The target was methylated-DNA--[protein]-cysteine S-methyltransferase from Spiribacter salinus.

Target sequence: MPHIRIVDTPVSGSSERIQRDWQGPGGWMQLEGSPTALYRAHFSDRGPTPYSPAEPVPSPWHQADGWLDIALQGTALQRAVWQALTHIPFGSTISYSALARWVGRPTAVRAVASAVAANPLPVLLPCHRVIRHNGALGHYIAGTAVKRQLLECEHASDSEAS

Starting minibinder sequence: PSRAVLRLAFRFRQALQREFIRNFNRQDEQGDGGGVRLPDLDDPDFRQRHPELYQQYDEMPEEDRRELRRMMRQFRRFFRRMFRAAA

Backbone model:
């Protein structure tokens, strides 16, 4: 997976948008962005696939320095939550309440959960790694089965590496 | 930096992130702050928990170890800046 850098985007009514298919670890996704930064990703209607290592993110977003620029639009809370997602490593999970504490809003767990669900770039911003404190998965945009598959495969790979 | 340095630095970064998240989850469940400490390469407890990483690190040429330490210091500074609200 590439290193993620969140950049400010000058949001104008620009019509220049690029769409590409991408084979992600839990299924095919459609990526959308400008020539320089990704804006959104969503699972395609092909349905989920068996877990596999992700293919490289396609041009023009694959950069020689190994960074992937992502431009995000949202409230201050949403952007703080999405920034924090970039630091939840493969094979780890965090609870919604711990994430709320992390972003400085310990009493706003429901608003944090809404921000997690509004993630414009699932998989790349790993919202699937946020779960309930009791271990329950909660909802996921591609369904609970995809979330479970991603987490189980990440934990299996991480256990073999440790 | 060489590929070996980059790969090991990535593994150290992941180990650091994983331990921070685990400790942060633990504080949430217990409700007690106690301060979340970000381990570094000189932390003897961190070395004890990651023997395979430090075996690779100790086997590296001194120049590569110095470069890896510099990269990890930069990462820790960046990572600490993000936790201002959590402190």
């Amino acid at each position: 997976m590439p290193h993620i850098r969140i950049v400010d985007t000058p949001v104008s009514g620009s019509s220049e948008r690029i769409q590409r298919d991408w084979q992600g670890p839990g299924g095919w996704m459609q990526l959308e962005g400008s020539p320089t930064a990704l804006y959104r990703a969503h699972f395609s209607d092909r349905g989920p696939t068996p877990y596999s290592p992700a293919e490289p993110v396609p041009s023009p977003w694959h950069q020689a320095d190994g960074w992937l620029d992502i431009a995000l639009q949202g409230t201050a809370l949403q952007r703080a939550v999405w920034q924090a997602l970039t630091h939840i490593p493969f094979g780890s999970t965090i609870s919604y309440s711990a994430l709320a504490r992390w972003v400085g809003r310990p009493t706003a767990v429901r608003a944090v959960a809404s921000a997690v669900a509004a993630n414009p770039l699932p998989v790349l911003l790993p919202c699937h790694r946020v779960i309930r404190h009791n271990g329950a998965l909660g909802h996921y945009i591609a369904g609970t089965a995809v979330k479970r598959q991603l987490l189980e495969c990440e934990h299996a790979s991480d256990s073999e590496a440790s | 930096p060489s590929r070996a340095v980059l790969r090991l630095a990535f593994r150290f970064r992941q180990a650091l992130q994983r331990e921070f998240i685990r400790n942060f989850n633990r504080q949430d469940e217990q409700g007690d702050g106690g301060g979340v400490r970000l381990p570094d390469l000189d932390d003897p407890d961190f070395r004890q928990r990651h023997p395979e990483l430090y075996q690779q690190y100790d086997e590296m040429p001194e120049e590569d170890r110095r470069e890896l330490r510099r990269m990890m210091r930069q990462f820790r500074r960046f990572f600490r800046r993000m936790f201002r609200a959590a402190a």

All structures and binding effects described here were predicted by a model, and none is an experimental finding.

The first candidate carried F20Y, in the binder's first helix, and predicted binding was essentially unchanged. Neither the starting design nor this candidate could be placed reliably on the target, so the comparison said little about the added hydroxyl. The starting design remained the parent.

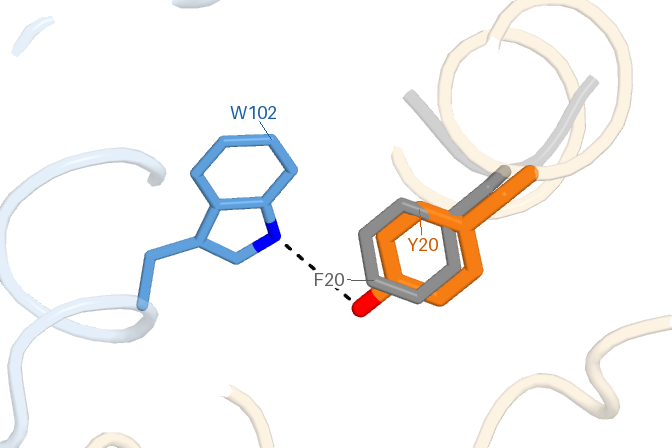
F20Y near the target's Trp102, with the old side chain in gray, the new one in orange and the target in blue. Here and below, any dashes link polar atoms that lie close in one sampled model; the text counts only contacts that most of the models share.

D28T, farther along the same helix, made predicted binding stronger. With Asp28 there had been no dependable pose, whereas Thr28 rested against the target's Ser97, Ala98 and Arg101 and hydrogen-bonded to that arginine. Threonine offers both a methyl group and a hydroxyl, which probably suited this partly nonpolar patch better than a carboxylate that is costly to remove from water. This candidate became the parent.

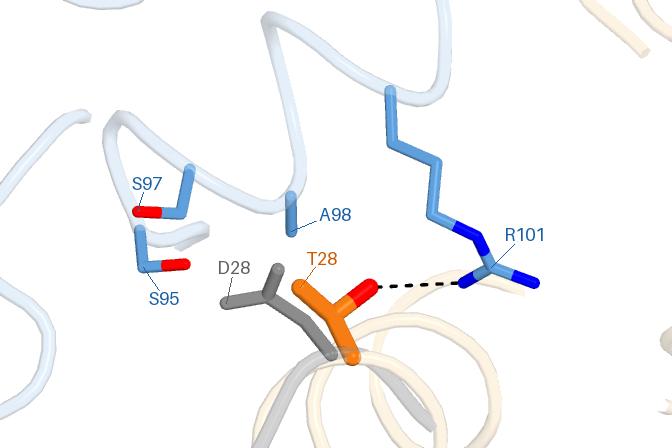
D28T with the target's Ser95, Ser97, Ala98 and Arg101.

The neighboring mutation Q27K left the score about level. Glutamine and lysine alike only grazed the target's Arg101, suggesting a peripheral position. Elsewhere, the backbone of binder Gly34 gained a hydrogen bond to Arg101, and binder Met82 and Ala86 lost contact with the target's Trp102. The mutation was not kept.

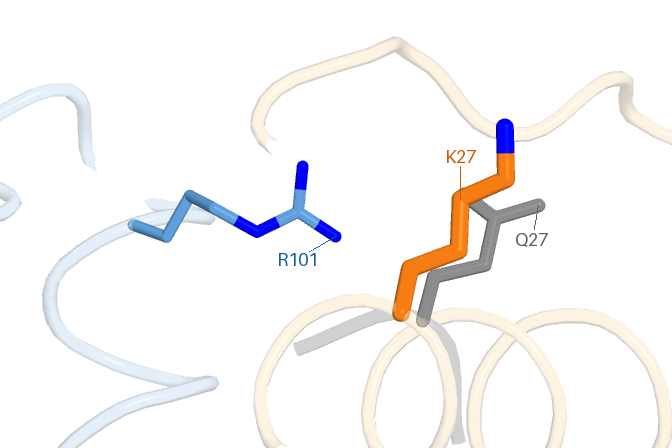
Q27K beside the target's Arg101.

With F24Y, also in the first helix, predicted binding was weaker. The parent's Phe24 lay against the target's Ala98, Arg101 and Trp102, but the tyrosine candidate had no reliable pose. The site may have lacked either room or a hydrogen-bonding partner for the hydroxyl. Phe24 stayed.

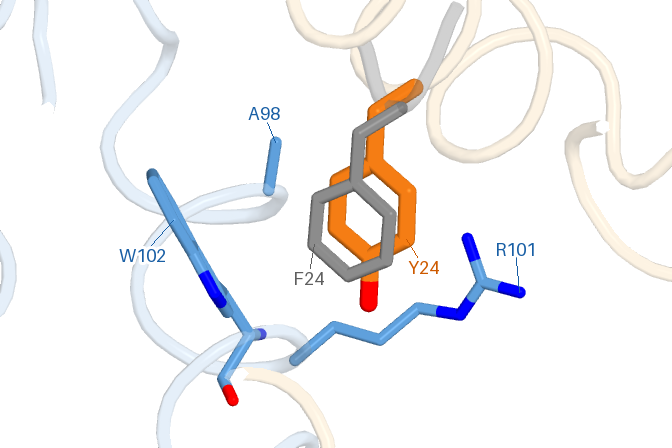
F24Y with the target's Ala98, Arg101 and Trp102.

The next candidate paired Q14L in the first helix with D32I in a loop, and was expected neither to help nor to hurt. Gln14 had skimmed the target's Pro89 and Phe90, while Leu14 made firmer contact with Pro89. Position 32 only brushed the target's Arg101 with either side chain, and the Gly34 hydrogen bond appeared again. Extra hydrophobicity at these margins brought no evident benefit, and the parent stood.

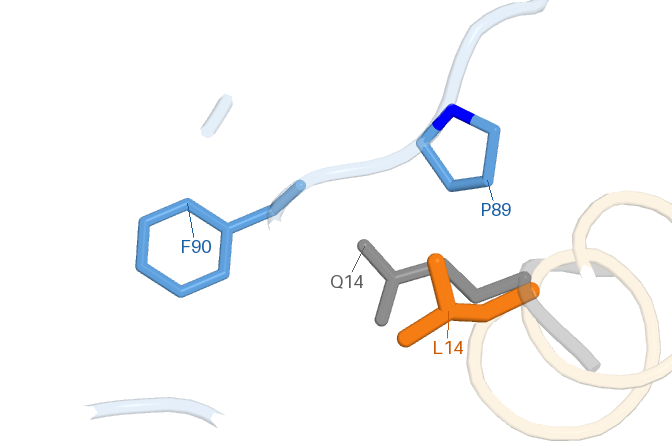
Q14L beside the target's Pro89 and Phe90.

A86V, in the binder's C-terminal tail, made little difference to predicted binding. Ala86 had nestled against the target's Trp102 and Val103, with a main-chain hydrogen bond to Gly104. The bulkier valine made only glancing contacts there, while the Gly34 bond formed once more. The tail seemed able to loosen at little net cost, and alanine was retained.

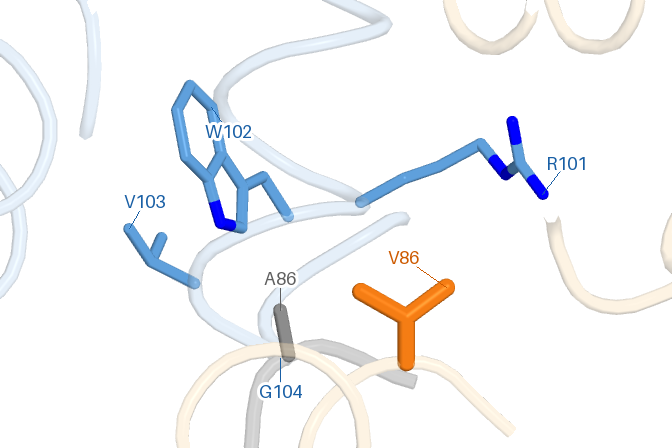
A86V with the target's Arg101, Trp102, Val103 and Gly104, the old binder laid onto the new pose.

Q17E in the first helix, together with G33P in the following loop, was superior by the score. Glu17 preserved the glutamine's hydrogen bond to the target's His87 and its contact with Pro89, and also leaned against the histidine. Pro33 lightly touched the target's Arg101, where glycine had made no lasting contact. A carboxylate is a good hydrogen-bond acceptor and proline restricts a loop, so either could have contributed. The Gly34 bond also formed, but it had already appeared without any gain. Both mutations entered the parent.

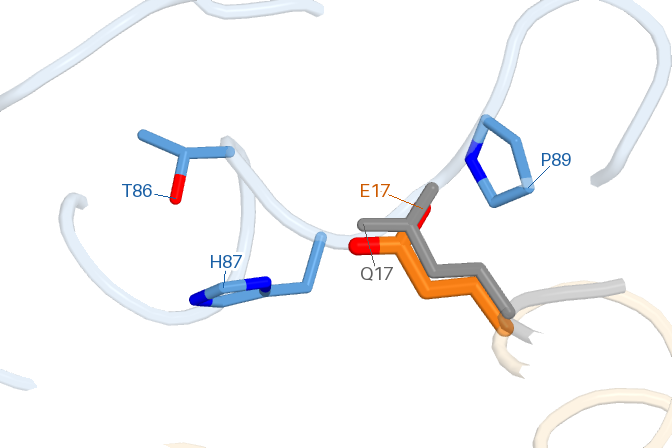
Q17E with the target's Thr86, His87 and Pro89.

Shortening a first-helix side chain with I21V gave about the same predicted binding. Ile21 reached the target's Ile88, Ile94 and Trp102, whereas valine held only Ile94. A smaller aliphatic group was apparently tolerated in this hydrophobic patch, but it offered no advantage and was not adopted.

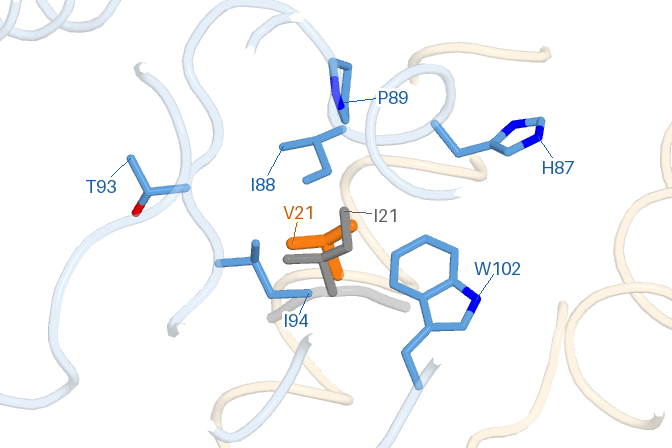
I21V among the target's His87, Ile88, Pro89, Thr93, Ile94 and Trp102.

F78E, in the binder's fourth helix, was expected to help. Phe78 had lain against the target's His87, yet Glu78 had no persistent target contact, so the contacts did not explain the gain. One possibility was that glutamate suited a partly exposed position on an arginine-rich helix. The mutation was carried forward.

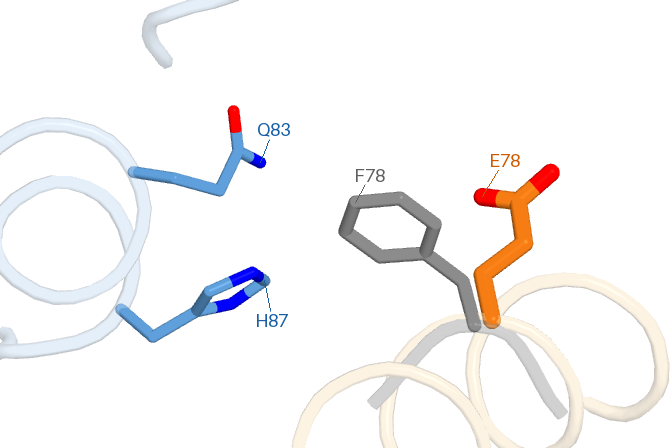
F78E near the target's Gln83 and His87.

At the adjacent position, F79Y was inferior by the score. Both rings contacted the target's His87 and Trp102, leaving no lost interaction to blame. As at position 24, a hydroxyl may have been unwelcome in a space better filled by a wholly nonpolar group. The parent kept Phe79.

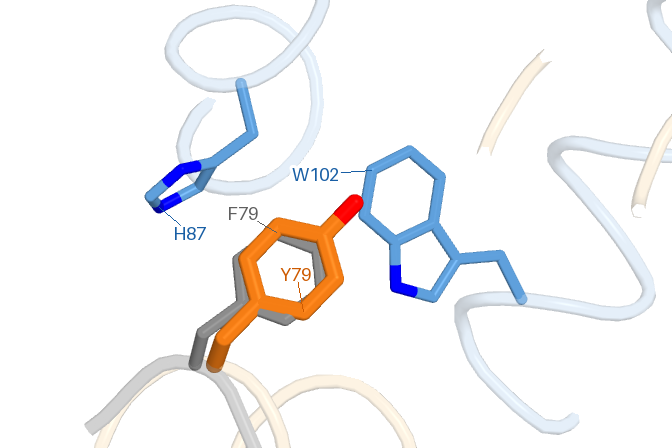
F79Y with the target's His87 and Trp102.

E17G, in the first helix, weakened predicted binding. Glycine lost the hydrogen bond to the target's His87 and retained only faint contact with it and Pro89. Binder Arg13 picked up a hydrogen bond to His87, evidently without making up the loss. The missing side chain and glycine's poor helix propensity were both plausible causes, and Glu17 was retained.

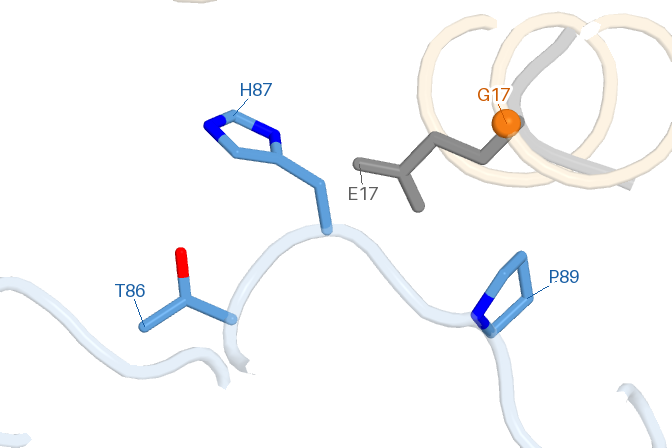
E17G with the target's Thr86, His87 and Pro89.

The candidate with F24L showed stronger predicted binding. Leucine met the same target residues as phenylalanine, namely Ala98, Arg101 and Trp102, although binder Gln14 and Met82 lost contacts elsewhere. Taken with F24Y, this suggested that the site preferred a compact nonpolar side chain and did not need an aromatic ring. This became the new parent.

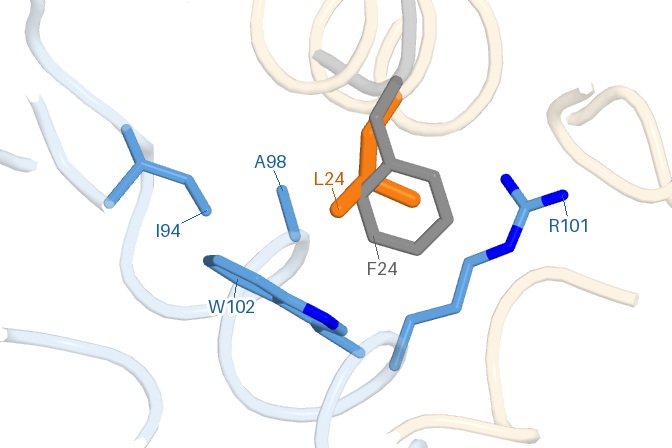
F24L with the target's Ile94, Ala98, Arg101 and Trp102.

F75L and F79I, both in the fourth helix, were together expected to help. Leu75 largely withdrew from the target's His87, which Phe75 had contacted. Ile79 kept the contacts with His87 and Trp102 and added a hydrogen bond from its backbone to Trp102. Binder Met82 also settled against that tryptophan and binder Phe83 formed a main-chain hydrogen bond with it, while Ile21 and Leu24 in the first helix gave up some packing. Smaller side chains may have let the fourth helix sit more closely, though neither mutation could be credited alone. Both were kept.

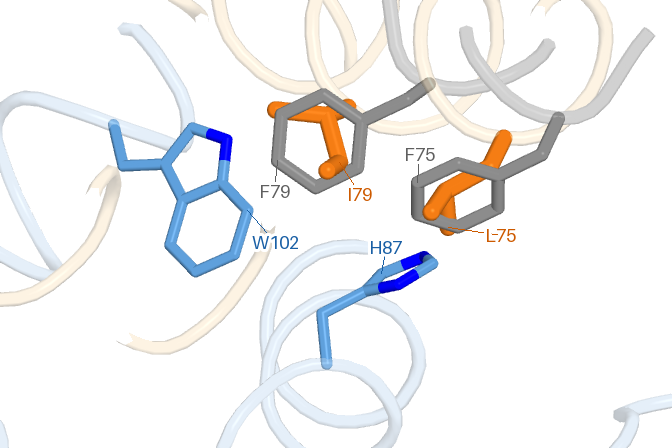
F79I and F75L with the target's His87 and Trp102.

Combining F10M in the first helix with R84Y in the fourth was expected to hurt greatly. Phe10 had rested on His3 and Trp67 in the target's strands, and Arg84 had brushed the target's Val103, but neither replacement held a steady contact. Binder Glu17 also lost its hold on His87 and Pro89. Removing the ring at position 10 might have released that end of the helix, but an effect of Tyr84 could not be excluded. The pair was discarded.

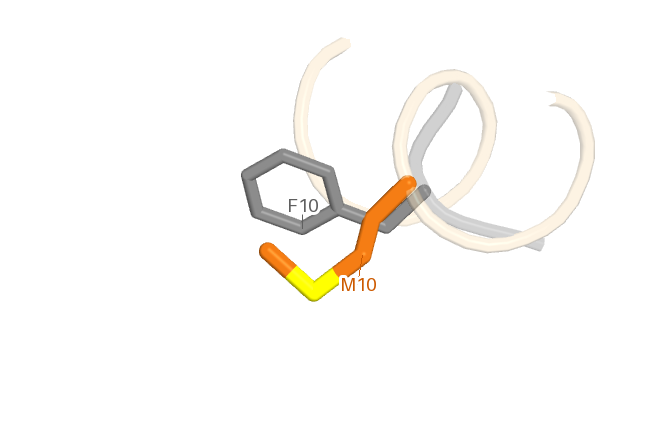
F10M, with the old binder laid onto the new pose and no target residue close enough to be drawn.

With F20D in the first helix, predicted binding was far weaker. Phe20 had packed against the target's Trp102, and aspartate hydrogen-bonded to it instead. Meanwhile, binder Ile79 and Phe83 lost their backbone hydrogen bonds to the tryptophan, and Ile79 no longer lay against it. A charge in this nonpolar cluster probably cost more than the new bond returned. The parent was unchanged.

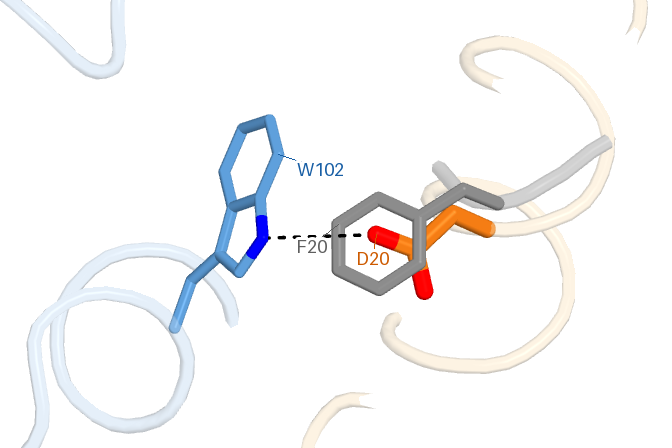
F20D beside the target's Trp102.

The double mutation E17N and F20V scored on a par with the parent. Asn17 maintained the interactions with the target's His87 and Pro89 and added a hydrogen bond to the histidine's backbone. Val20 still contacted Trp102, although binder Ile79 lost its hydrogen bond there. Unless opposing effects canceled, position 17 needed a hydrogen-bonding group more than a charge, and position 20 could accept a smaller hydrophobic residue. Neither change was adopted.

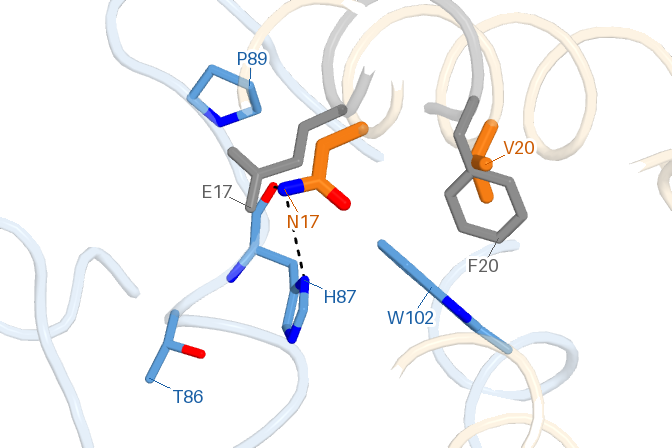
E17N and F20V with the target's Thr86, His87, Pro89 and Trp102.

R13D and R18K, both in the first helix, had no clear effect on predicted binding. Asp13 lost the arginine's hydrogen bond to the backbone of the target's Thr86. Lys18 lost the one to the backbone of Phe90, but preserved the contact with Pro89 and the salt bridge to the target's Asp158. Those backbone bonds therefore appeared dispensable, while the value of the salt bridge went untested. The parent kept both arginines.

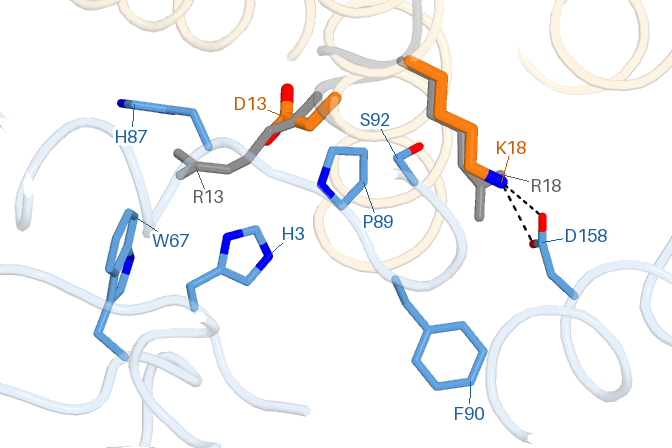
R18K and R13D with target residues including His87, Pro89, Phe90 and Asp158.

The candidate with F20P was far inferior by the score. Pro20 lost contact with the target's Trp102, the pose shifted, and binder Phe10 and Glu17 came away from the target's His3 and His87, respectively. Proline lacks the amide hydrogen needed within a helix, so it probably distorted the first helix as well as removing a contact. It was not kept.

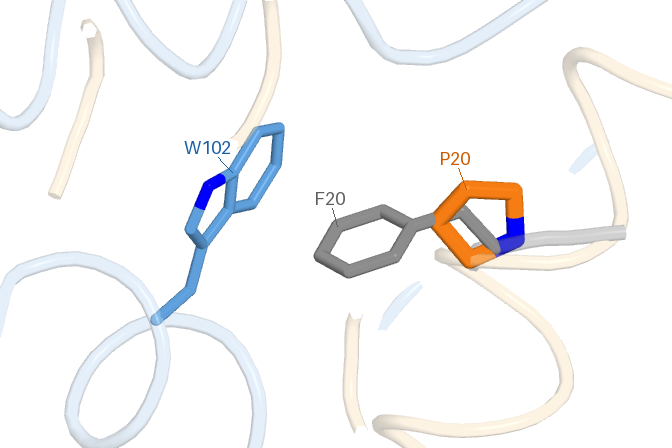
F20P near the target's Trp102.

The best design overall was thus the parent formed by F75L and F79I, which also carried D28T, Q17E, G33P, F78E and F24L. Its predicted binding was far stronger than that of the starting design, and its interface was modelled with confidence.

Final sequence: PSRAVLRLAFRFRQALEREFIRNLNRQTEQGDPGGVRLPDLDDPDFRQRHPELYQQYDEMPEEDRRELRRMMRQLRREIRRMFRAAA

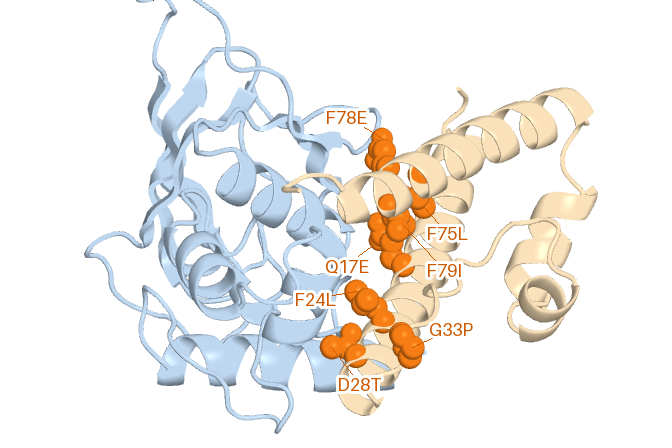
The final complex, with the target in pale blue, the binder in pale orange and the side chains that differ from the start as orange spheres.

For this target, the predictions favored surrounding Trp102 with nonpolar side chains from binder positions 20, 21, 24, 79, 82 and 83, supported by backbone hydrogen bonds from the fourth helix. Leucine was preferred at 24, and isoleucine at 79 did well alongside leucine at 75. Around this core, the models favored threonine at 28 against the target's Ser97, Ala98 and Arg101, a hydrogen-bonding side chain at 17 facing His87, and glutamate over phenylalanine at 78. Phe10 against the target's His3 and Trp67 seemed worth preserving, though it was never changed alone. The final model also included a salt bridge from binder Arg18 to Asp158 and hydrogen bonds from binder Asn25 to the backbone of Thr93 and Ser95, neither of which was tested by removal. The predictions argued against tyrosine at 24 or 79, aspartate or proline at 20, and glycine at 17, and gave no reason to add hydrophobic bulk at the margins of the interface.